# Recognition of a TfoX/Sxy family protein by a nanobody

The surface covered by the binder was a patch of short β-strands and adjoining loops on a bacterial TfoX/Sxy family protein, where aromatic and aliphatic side chains lay among a few charged ones. The binder was a 124-residue nanobody (VHH).

The target sequence, possibly one domain of the protein: MAQAPDSDFIAHLLEMLEPLGGVSAKRMFGGHGFFRDGLMFGLVADGVFYLKVDQENAADFEEKGLPPFSYEKKDGKVFAMSYRQCPEEALESPLVMKRWAAAAFEAAMRAKQKSPKKPSRTPRNSKP

The starting nanobody: QVQLVESGGGLVQAGDSLTLSCAASGRTDSIYEVGWFRQHPGKEREFVASIMVFVDITYYADSVKGRFTISRDDVKNMVYLQMNSLKPEDTAVYYCAAKRPLRGSRRRGRFVYWGQGTQVTVSS

Modelled complex:
């Protein structure tokens, strides 16, 4: 039983994630999002746990051949979310999970900081 | 396997509002996008709106943008289509549909789960 999309699997992941601290899981339709400090760093879809990835942590996933979470956009092009499958050894060890999940959370923090600078004013509502 | 059941269709007057609901059951953790399509009499199904499961992204057809709003309830596995300022040309059978991740030789994304449809009729 590699992965299960039920409450036992979610509870197991929360146990493995305990050393990271402050992690909560929230349902997202039929899957789950994993959050710390209001930022999603992981998700479960179709019984698979995925971790947030950016350029800083991608090499570790690519070295292990871990596939991305992806789906097709309306124009027919494949959209790969910045998430990749969690390595199996992390599913069985809280210490290994902490290393991978901490890197994923750092990627989530970096993604939040890459948001465009908020415009100081938006005159849209002042003129037709 | 995913089952989708639409509800909330009916007969309304032009200018009215109506909310359609789509209840999803089964292996709903295998889908990542849920949408609404509609089929006018004698025509092919056309896209109306969709919502992504794991990101805060919605899509709308130009013909409904500004009048229709799609939303979801993640706990209840429900997707809603709020239809405001309805027009006679919105008369159609409305279908809920869901996409799952790409697999194998089927690389093009397709809505593969479909409901039975609910009739919306907008009279002048």
């Amino acid at each position: 039983m590699a992965q299960a999309p039920d409450s036992d699997f979610i509870a197991h992941l929360l146990e493995m994630l305990e050393p990271l601290g402050g992690v909560s899981a929230k349902r997202m339709f039929g899957g789950h999002g994993f959050f710390r400090d209001g930022l999603m760093f992981g998700l479960v879809a179709d019984g698979v746990f995925y971790l947030k990835v950016d350029q800083e942590n991608a090499a570790d996933f690519e070295e292990k051949g871990l596939p991305p979470f992806s789906y097709e956009k309306k124009d027919g092009k494949v959209f790969a979310m910045s998430y990749r499958q969690c390595p199996e050894e992390a599913l069985e060890s809280p210490l290994v999970m902490k290393r991978w999940a901490a890197a994923a959370f750092e990627a989530a923090m970096r993604a939040k900081q890459k948001s465009p600078k908020k415009p100081s004013r938006t005159p849209r509502n002042s003129k037709p | 396997q995913v089952q989708l059941v639409e509800s909330g269709g009916g007969l309304v007057q032009a200018g009215d509002s109506l909310t359609l609901s789509c209840a999803a059951s089964g292996r709903t953790d295998s889908i990542y996008e849920v949408g609404w399509f509609r089929q006018h009499p004698g025509k092919e199904r056309e896209f109306v709106a969709s919502i992504m499961v794991f990101v805060d992204i919605t899509y709308y057809a130009d013909s409904v943008k500004g009048r229709f709003t799609i939303s979801r309830d993640d706990v209840k596995n429900m997707v809603y289509l709020q239809m405001n300022s309805l027009k006679p040309e919105d008369t159609a059978v409305y279908y809920c549909a869901a996409k799952r991740p790409l697999r194998g030789s089927r690389r093009r994304g397709r809505f593969v789960y479909w409901g039975q449809g609910t009739q919306v009729t907008v009279s002048s």

On the target, the strands contributed Arg27, Met28, Leu43 and Ala45, while the loops supplied Phe29, Asp46, the stretch from Phe69 to Glu72, Phe79 and Met81. Residues are numbered sequentially along each chain, not by an antibody scheme. All structures and binding outcomes described here were computed, not measured. In each round, a script made one or more changes to the best design so far, called the baseline.

## Round 1: D29P and P101T

Asp29 in the binder's CDR1 became proline, and Pro101 in CDR3 became threonine. The starting nanobody could not be placed reliably on the target, so neither residue had assignable contacts. With both changes introduced, the predicted affinity held steady. The placement remained uncertain, and the starting design stayed as the baseline.

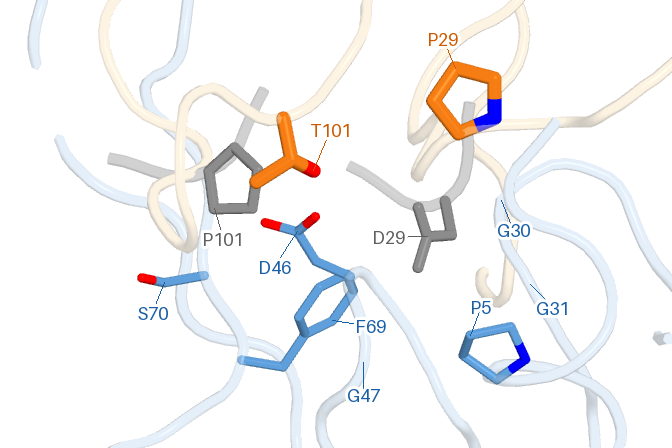
D29P and P101T are shown with old side chains in gray and new ones in orange, near target residues in blue that include Asp46, Phe69 and Ser70. Throughout, dashed lines are the polar contacts of just the one model drawn; the text counts only contacts that most of the models share.

## Round 2: S50R

Binder Ser50, in CDR2 and likewise without known partners, was replaced by arginine. When S50R was introduced into the baseline, modelled binding was weakened, and the change was dropped. A long, charged side chain may have fitted poorly where a small one had been, but there was no dependable pose to show the cause.

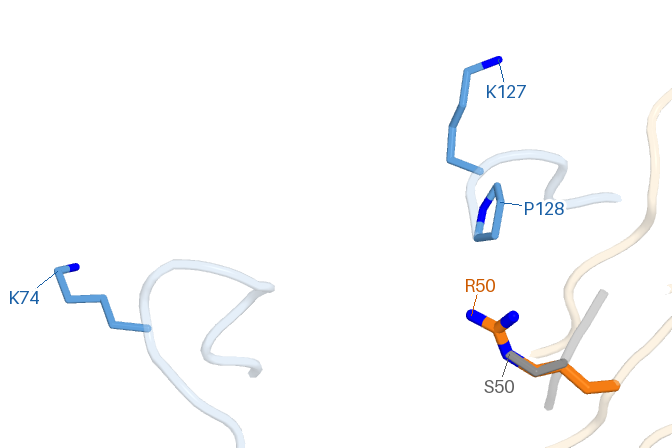
S50R is shown with target Lys74, Lys127 and Pro128.

## Round 3: D29S and Y32A

Two CDR1 side chains with no established contacts were made smaller, Asp29 to serine and Tyr32 to alanine. The pair was evaluated for its effect on binding, and the prediction was neutral. Removing a charge and an aromatic ring left the nanobody without a settled position, and neither change was kept.

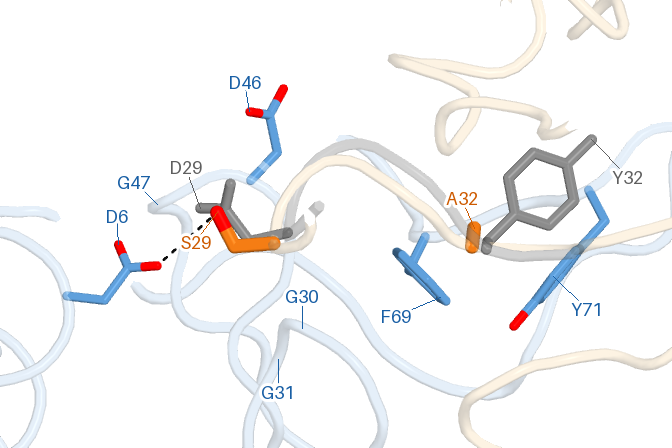
D29S and Y32A are shown with target residues including Gly30, Asp46, Phe69 and Tyr71.

## Round 4: G109R

Gly109, whose surroundings in the complex were undefined, became arginine in an already arginine-rich CDR3. With G109R introduced, the computed affinity stayed about level. No convincing binding mode accompanied the extra positive charge, and the baseline stood.

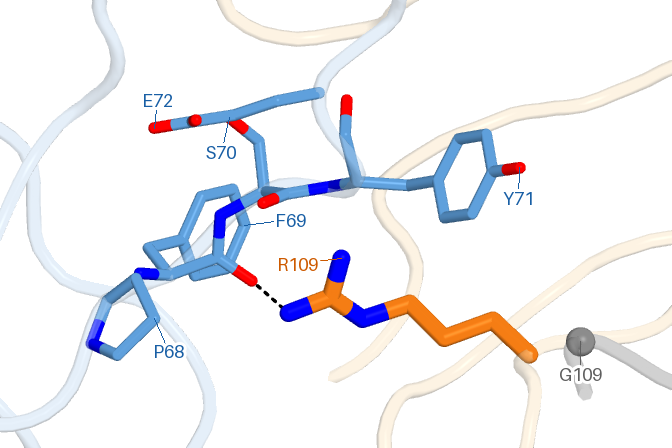
G109R is shown with the target stretch from Pro68 to Glu72.

## Round 5: P101V

Pro101 in CDR3, still without an identifiable partner, was changed to valine. When P101V entered the baseline, predicted binding was greatly improved, and the variant became the new baseline.

The nanobody now adopted a well-defined pose, with Val101 resting against target Phe69. Valine offers a compact hydrophobic surface suited to an aromatic ring, and it also frees the backbone from proline's constraint. The similarly shaped but polar threonine had brought no gain in round 1, which suggested that the nonpolar surface mattered, although D29P complicated that comparison.

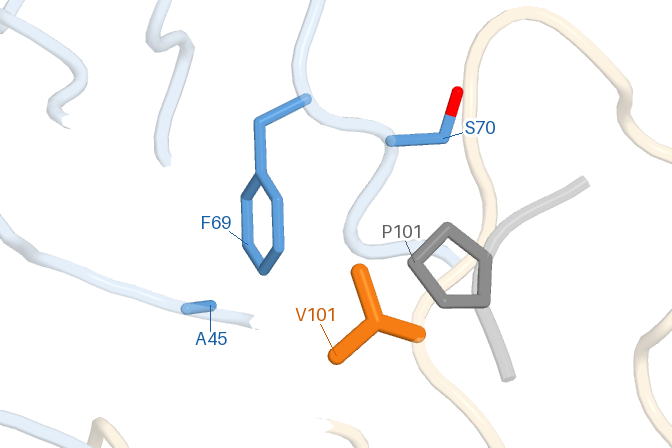
P101V is shown with target Ala45, Phe69 and Ser70.

## Round 6: I31Y

Ile31 in CDR1, which lay against target Phe29, was replaced by tyrosine. The predicted effect of I31Y on binding was strongly unfavorable, and it was discarded. The model no longer settled on a pose. The space beside target Phe29 probably suited a branched aliphatic group and could not accommodate a longer, rigid ring with a polar tip.

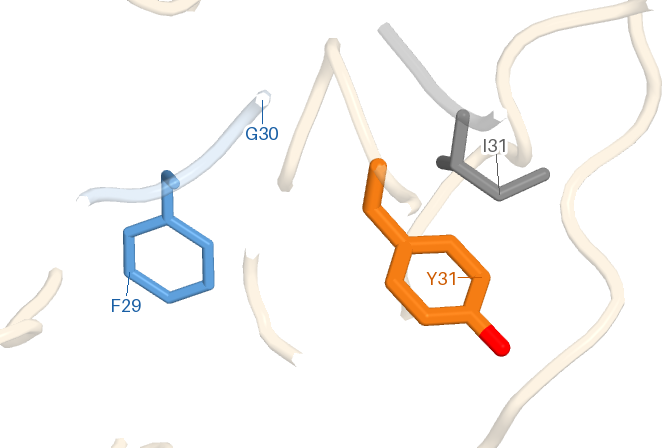
I31Y is shown with target Phe29 and Gly30.

## Round 7: V34S and R106E

Val34 in CDR1, another partner of target Phe29, became serine, while Arg106 in CDR3, which only grazed target Glu72, became glutamate. With the two introduced, the expected affinity held steady, and the baseline was retained.

Ser34 kept only marginal contact with target Phe29, and Glu106 had no lasting partner. The pose shifted, so that binder Tyr32 hydrogen-bonded to the backbone of target Glu72 and binder Leu102 met target Tyr71, while binder Ile57 left target Phe79. These gains and losses may have cancelled out.

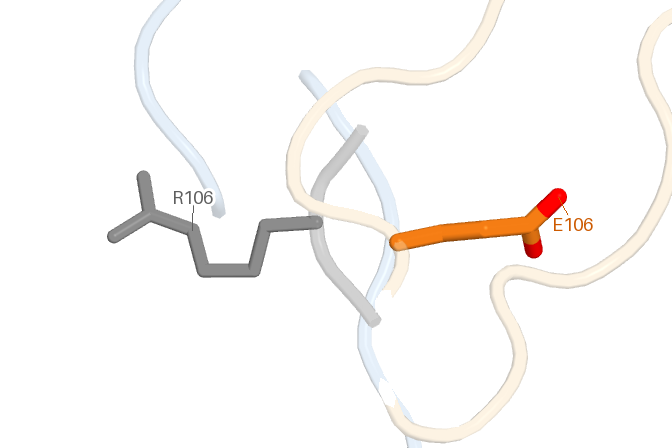
R106E is shown with the old binder laid onto the new pose and no target residue close enough to be drawn.

## Round 8: V34E and L102P

Binder Val34, next to target Phe29, was this time changed to glutamate. Leu102 in CDR3, in light contact with target Phe69 and Ser70, became proline. When both were placed in the baseline, computed binding was severely weakened, and neither was carried forward.

The defined pose was lost. Glutamate may have put a charge into a hydrophobic site that had tolerated neutral serine, or proline may have distorted the loop beside binder Val101. The round could not separate these possibilities.

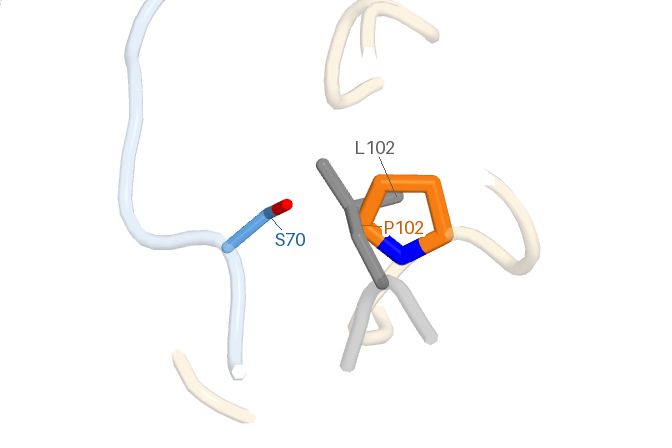
L102P is shown near target Ser70, with the variant laid onto the earlier design's pose.

## Round 9: L102R

Binder Leu102, at the fringe of target Phe69 and Ser70, was changed on its own to arginine. L102R was assessed for its effect on binding, and the prediction was favorable, so it joined the baseline.

Arg102 merely brushed target Phe69. Elsewhere, binder Val55 lost its packing against target Phe79, and the backbone of binder Val75 lost a hydrogen bond to target Arg27. These contacts did not explain the gain.

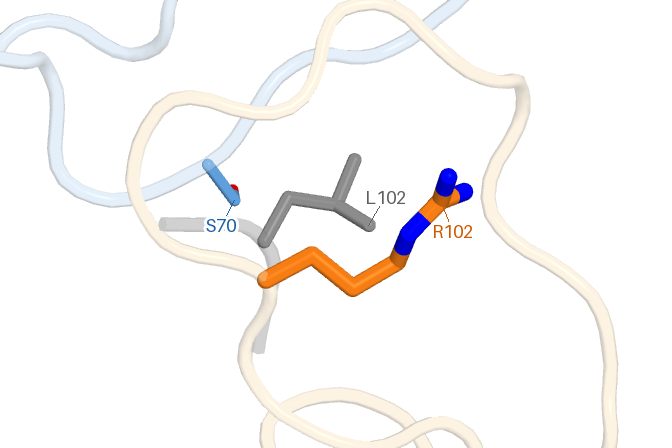
L102R is shown with target Ser70.

## Round 10: S30Q and Y32K

In CDR1, Ser30 lay against target Asp46 and Tyr32 against target Phe69. They became glutamine and lysine, respectively. With S30Q and Y32K introduced, the predicted affinity rose, and both were adopted.

Gln30 stayed against target Asp46. Lys32 ran along target Phe69 and Tyr71, hydrogen-bonded to the backbone of Ser70 and formed a salt bridge with Glu72, while its own backbone bonded to Tyr71. As the pose shifted, the backbones of binder Val53 and Phe54 also gained hydrogen bonds to target Tyr71, and binder Arg103 gained one to the backbone of target Asp46. Binder Asp29 moved off target Gly30.

Lysine plausibly suited this loop because its hydrocarbon stem could cover aromatic rings while its amine reached polar groups. Its contribution, however, was not isolated from that of Gln30.

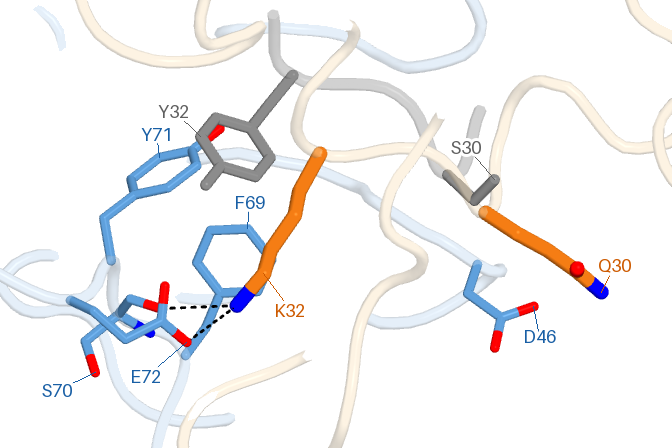
Y32K and S30Q are shown with target Asp46 and the stretch from Phe69 to Glu72.

## Round 11: K32G and V101P

Binder Lys32, engaged with the target from Phe69 to Glu72, was reduced to glycine, and binder Val101, on target Phe69, was returned to proline. When these changes were made to the baseline, modelled binding was greatly weakened, and they were rejected.

Gly32 scarcely reached target Tyr71, and Pro101 held no stable contact. In the shifted pose, target Asp46 lost its salbridge with binder Arg27 and its backbone hydrogen bond with binder Asp29. That aspartate paired instead with target Arg27, and binder Thr28 formed a backbone bond with target Gly30, but the two chains' Arg27 residues came close enough to repel. Removing two partners of target Phe69 at once probably undermined the interface.

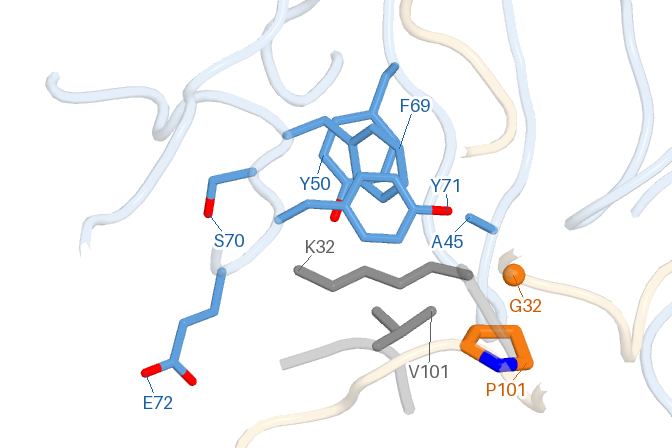
K32G and V101P are shown with target Ala45, Tyr50 and the stretch from Phe69 to Glu72.

## Round 12: V53L and R106T

Val53 in CDR2, which touched target Met28 and Phe29 and bonded through its backbone to Tyr71, became leucine. Binder Arg106, by now without a regular partner, became threonine. The pair was evaluated, and the computed effect on binding was unfavorable, leaving the baseline in place.

Leu53 kept the hydrogen bond and the contact with target Phe29 but lost Met28. Binder Thr106 reached target Pro68 and binder Phe54 reached target Gly30, whereas binder Gln30 and Ile31 parted from target Asp46 and Phe29, respectively. The longer leucine may have disturbed a close fit around Phe29, although R106T could also have contributed.

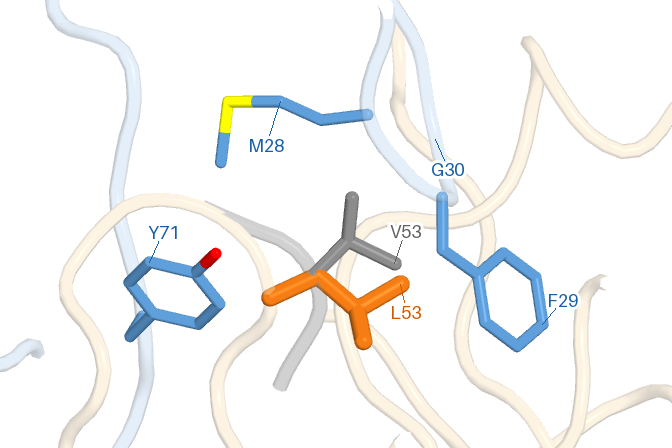
V53L is shown with target Met28, Phe29, Gly30 and Tyr71.

## Round 13: D29Y and F54H

Binder Asp29 became tyrosine, and Phe54 in CDR2 became histidine. Asp29 had sat near the like charges of target Asp6 and Asp46, sharing a backbone hydrogen bond with the latter. Phe54 had nestled among target Met28, Gly31, Leu43, Ala45, Phe69 and Tyr71, with its backbone bonded to Tyr71. With both changes introduced, the expected affinity fell sharply, and the variant was set aside.

No reliable pose remained. The likeliest cause was a smaller, more polar ring in a largely hydrophobic pocket, though the bulk of Tyr29 could not be excluded.

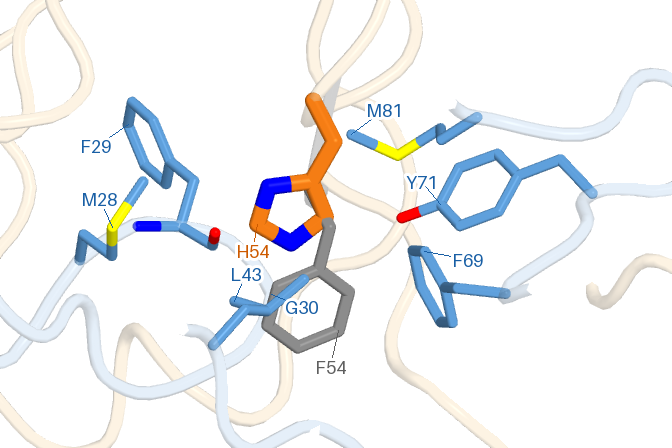
F54H is shown with target residues including Met28, Leu43, Phe69 and Tyr71.

## Round 14: M52P and G109N

Met52 in CDR2, in contact with target Tyr71, became proline. Gly109 in CDR3, whose backbone hydrogen-bonded to target Glu72, became asparagine. When the pair was introduced into the baseline, predicted binding was improved, and both changes were kept.

Pro52 still lay against target Tyr71, and Asn109 packed against Glu72 in place of the earlier hydrogen bond. Binder Val101 gained contact with target Asp46, while binder Thr28 and Arg108 withdrew from target Phe29 and Glu72, respectively. Proline may have stiffened CDR2 in a shape that presented Val53 and Phe54 well, but the gain could be assigned only to the pair.

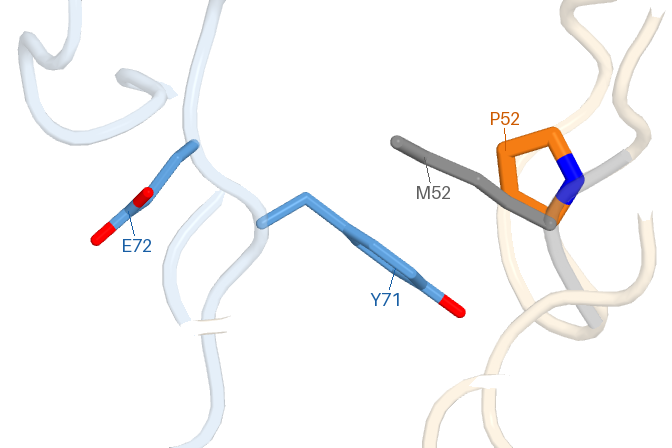
M52P is shown with target Tyr71 and Glu72.

## Round 15: T58E and R110E

Thr58 in CDR2 and Arg110 in CDR3, neither in sustained contact with the target, both became glutamate. The changes were assessed for their effect on binding, and the prediction was neutral, so they were not retained. Neither glutamate engaged the target, which probably explained why the shift in charge mattered so little.

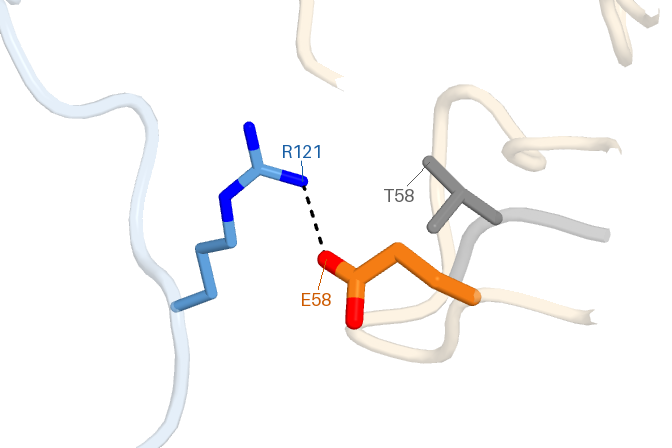
T58E is shown with target Arg121.

## The resulting design and the target's preferences

The best design came from round 14 and carried S30Q, Y32K, M52P, P101V, L102R and G109N. It was predicted to bind far better than the starting nanobody, and its interface was modelled with confidence.

Its sequence: QVQLVESGGGLVQAGDSLTLSCAASGRTDQIKEVGWFRQHPGKEREFVASIPVFVDITYYADSVKGRFTISRDDVKNMVYLQMNSLKPEDTAVYYCAAKRVRRGSRRRNRFVYWGQGTQVTVSS

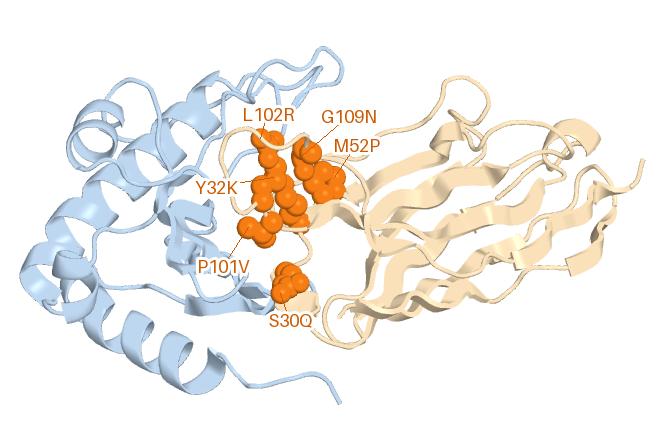
The whole final complex is shown with the target in pale blue, the binder in pale orange and the side chains that differ from the start as orange spheres.

The predictions favored a binder organized around three aromatic residues of the target. The first, Phe29, was surrounded by binder Ile31, Val34 and Val53 together with framework Ala24, Asp74, Asn77 and Val79, and compact aliphatic side chains appeared to suit the three CDR positions. The second, Phe69, was met by a small hydrophobic residue at binder position 101, where valine gave the only large gain from a single change. It also lined, with target Met28, Leu43 and Ala45, the pocket that held the nonpolar ring of binder Phe54. The third, Tyr71, hydrogen-bonded with the backbones of binder Lys32, Val53 and Phe54 and was flanked by Pro52 and Val55.

Around this core, the favored designs were polar. Binder Arg27, Asp29 and Gln30 engaged target Asp46 through a salt bridge, a backbone hydrogen bond and packing, respectively, and binder Asn109 met target Glu72. Binder position 32 appeared to suit a long side chain with a hydrogen-bonding tip, although the lysine's salt bridge was absent from the final model, and arginine was preferred to leucine at the peripheral position 102.

The predictions argued against tyrosine at binder position 31, proline at 101 and, in the starting design, arginine at 50. On the less direct evidence of paired changes, they also discouraged a charge at 34, proline at 102, glycine at 32, a longer side chain at 53 and a polar ring at 54.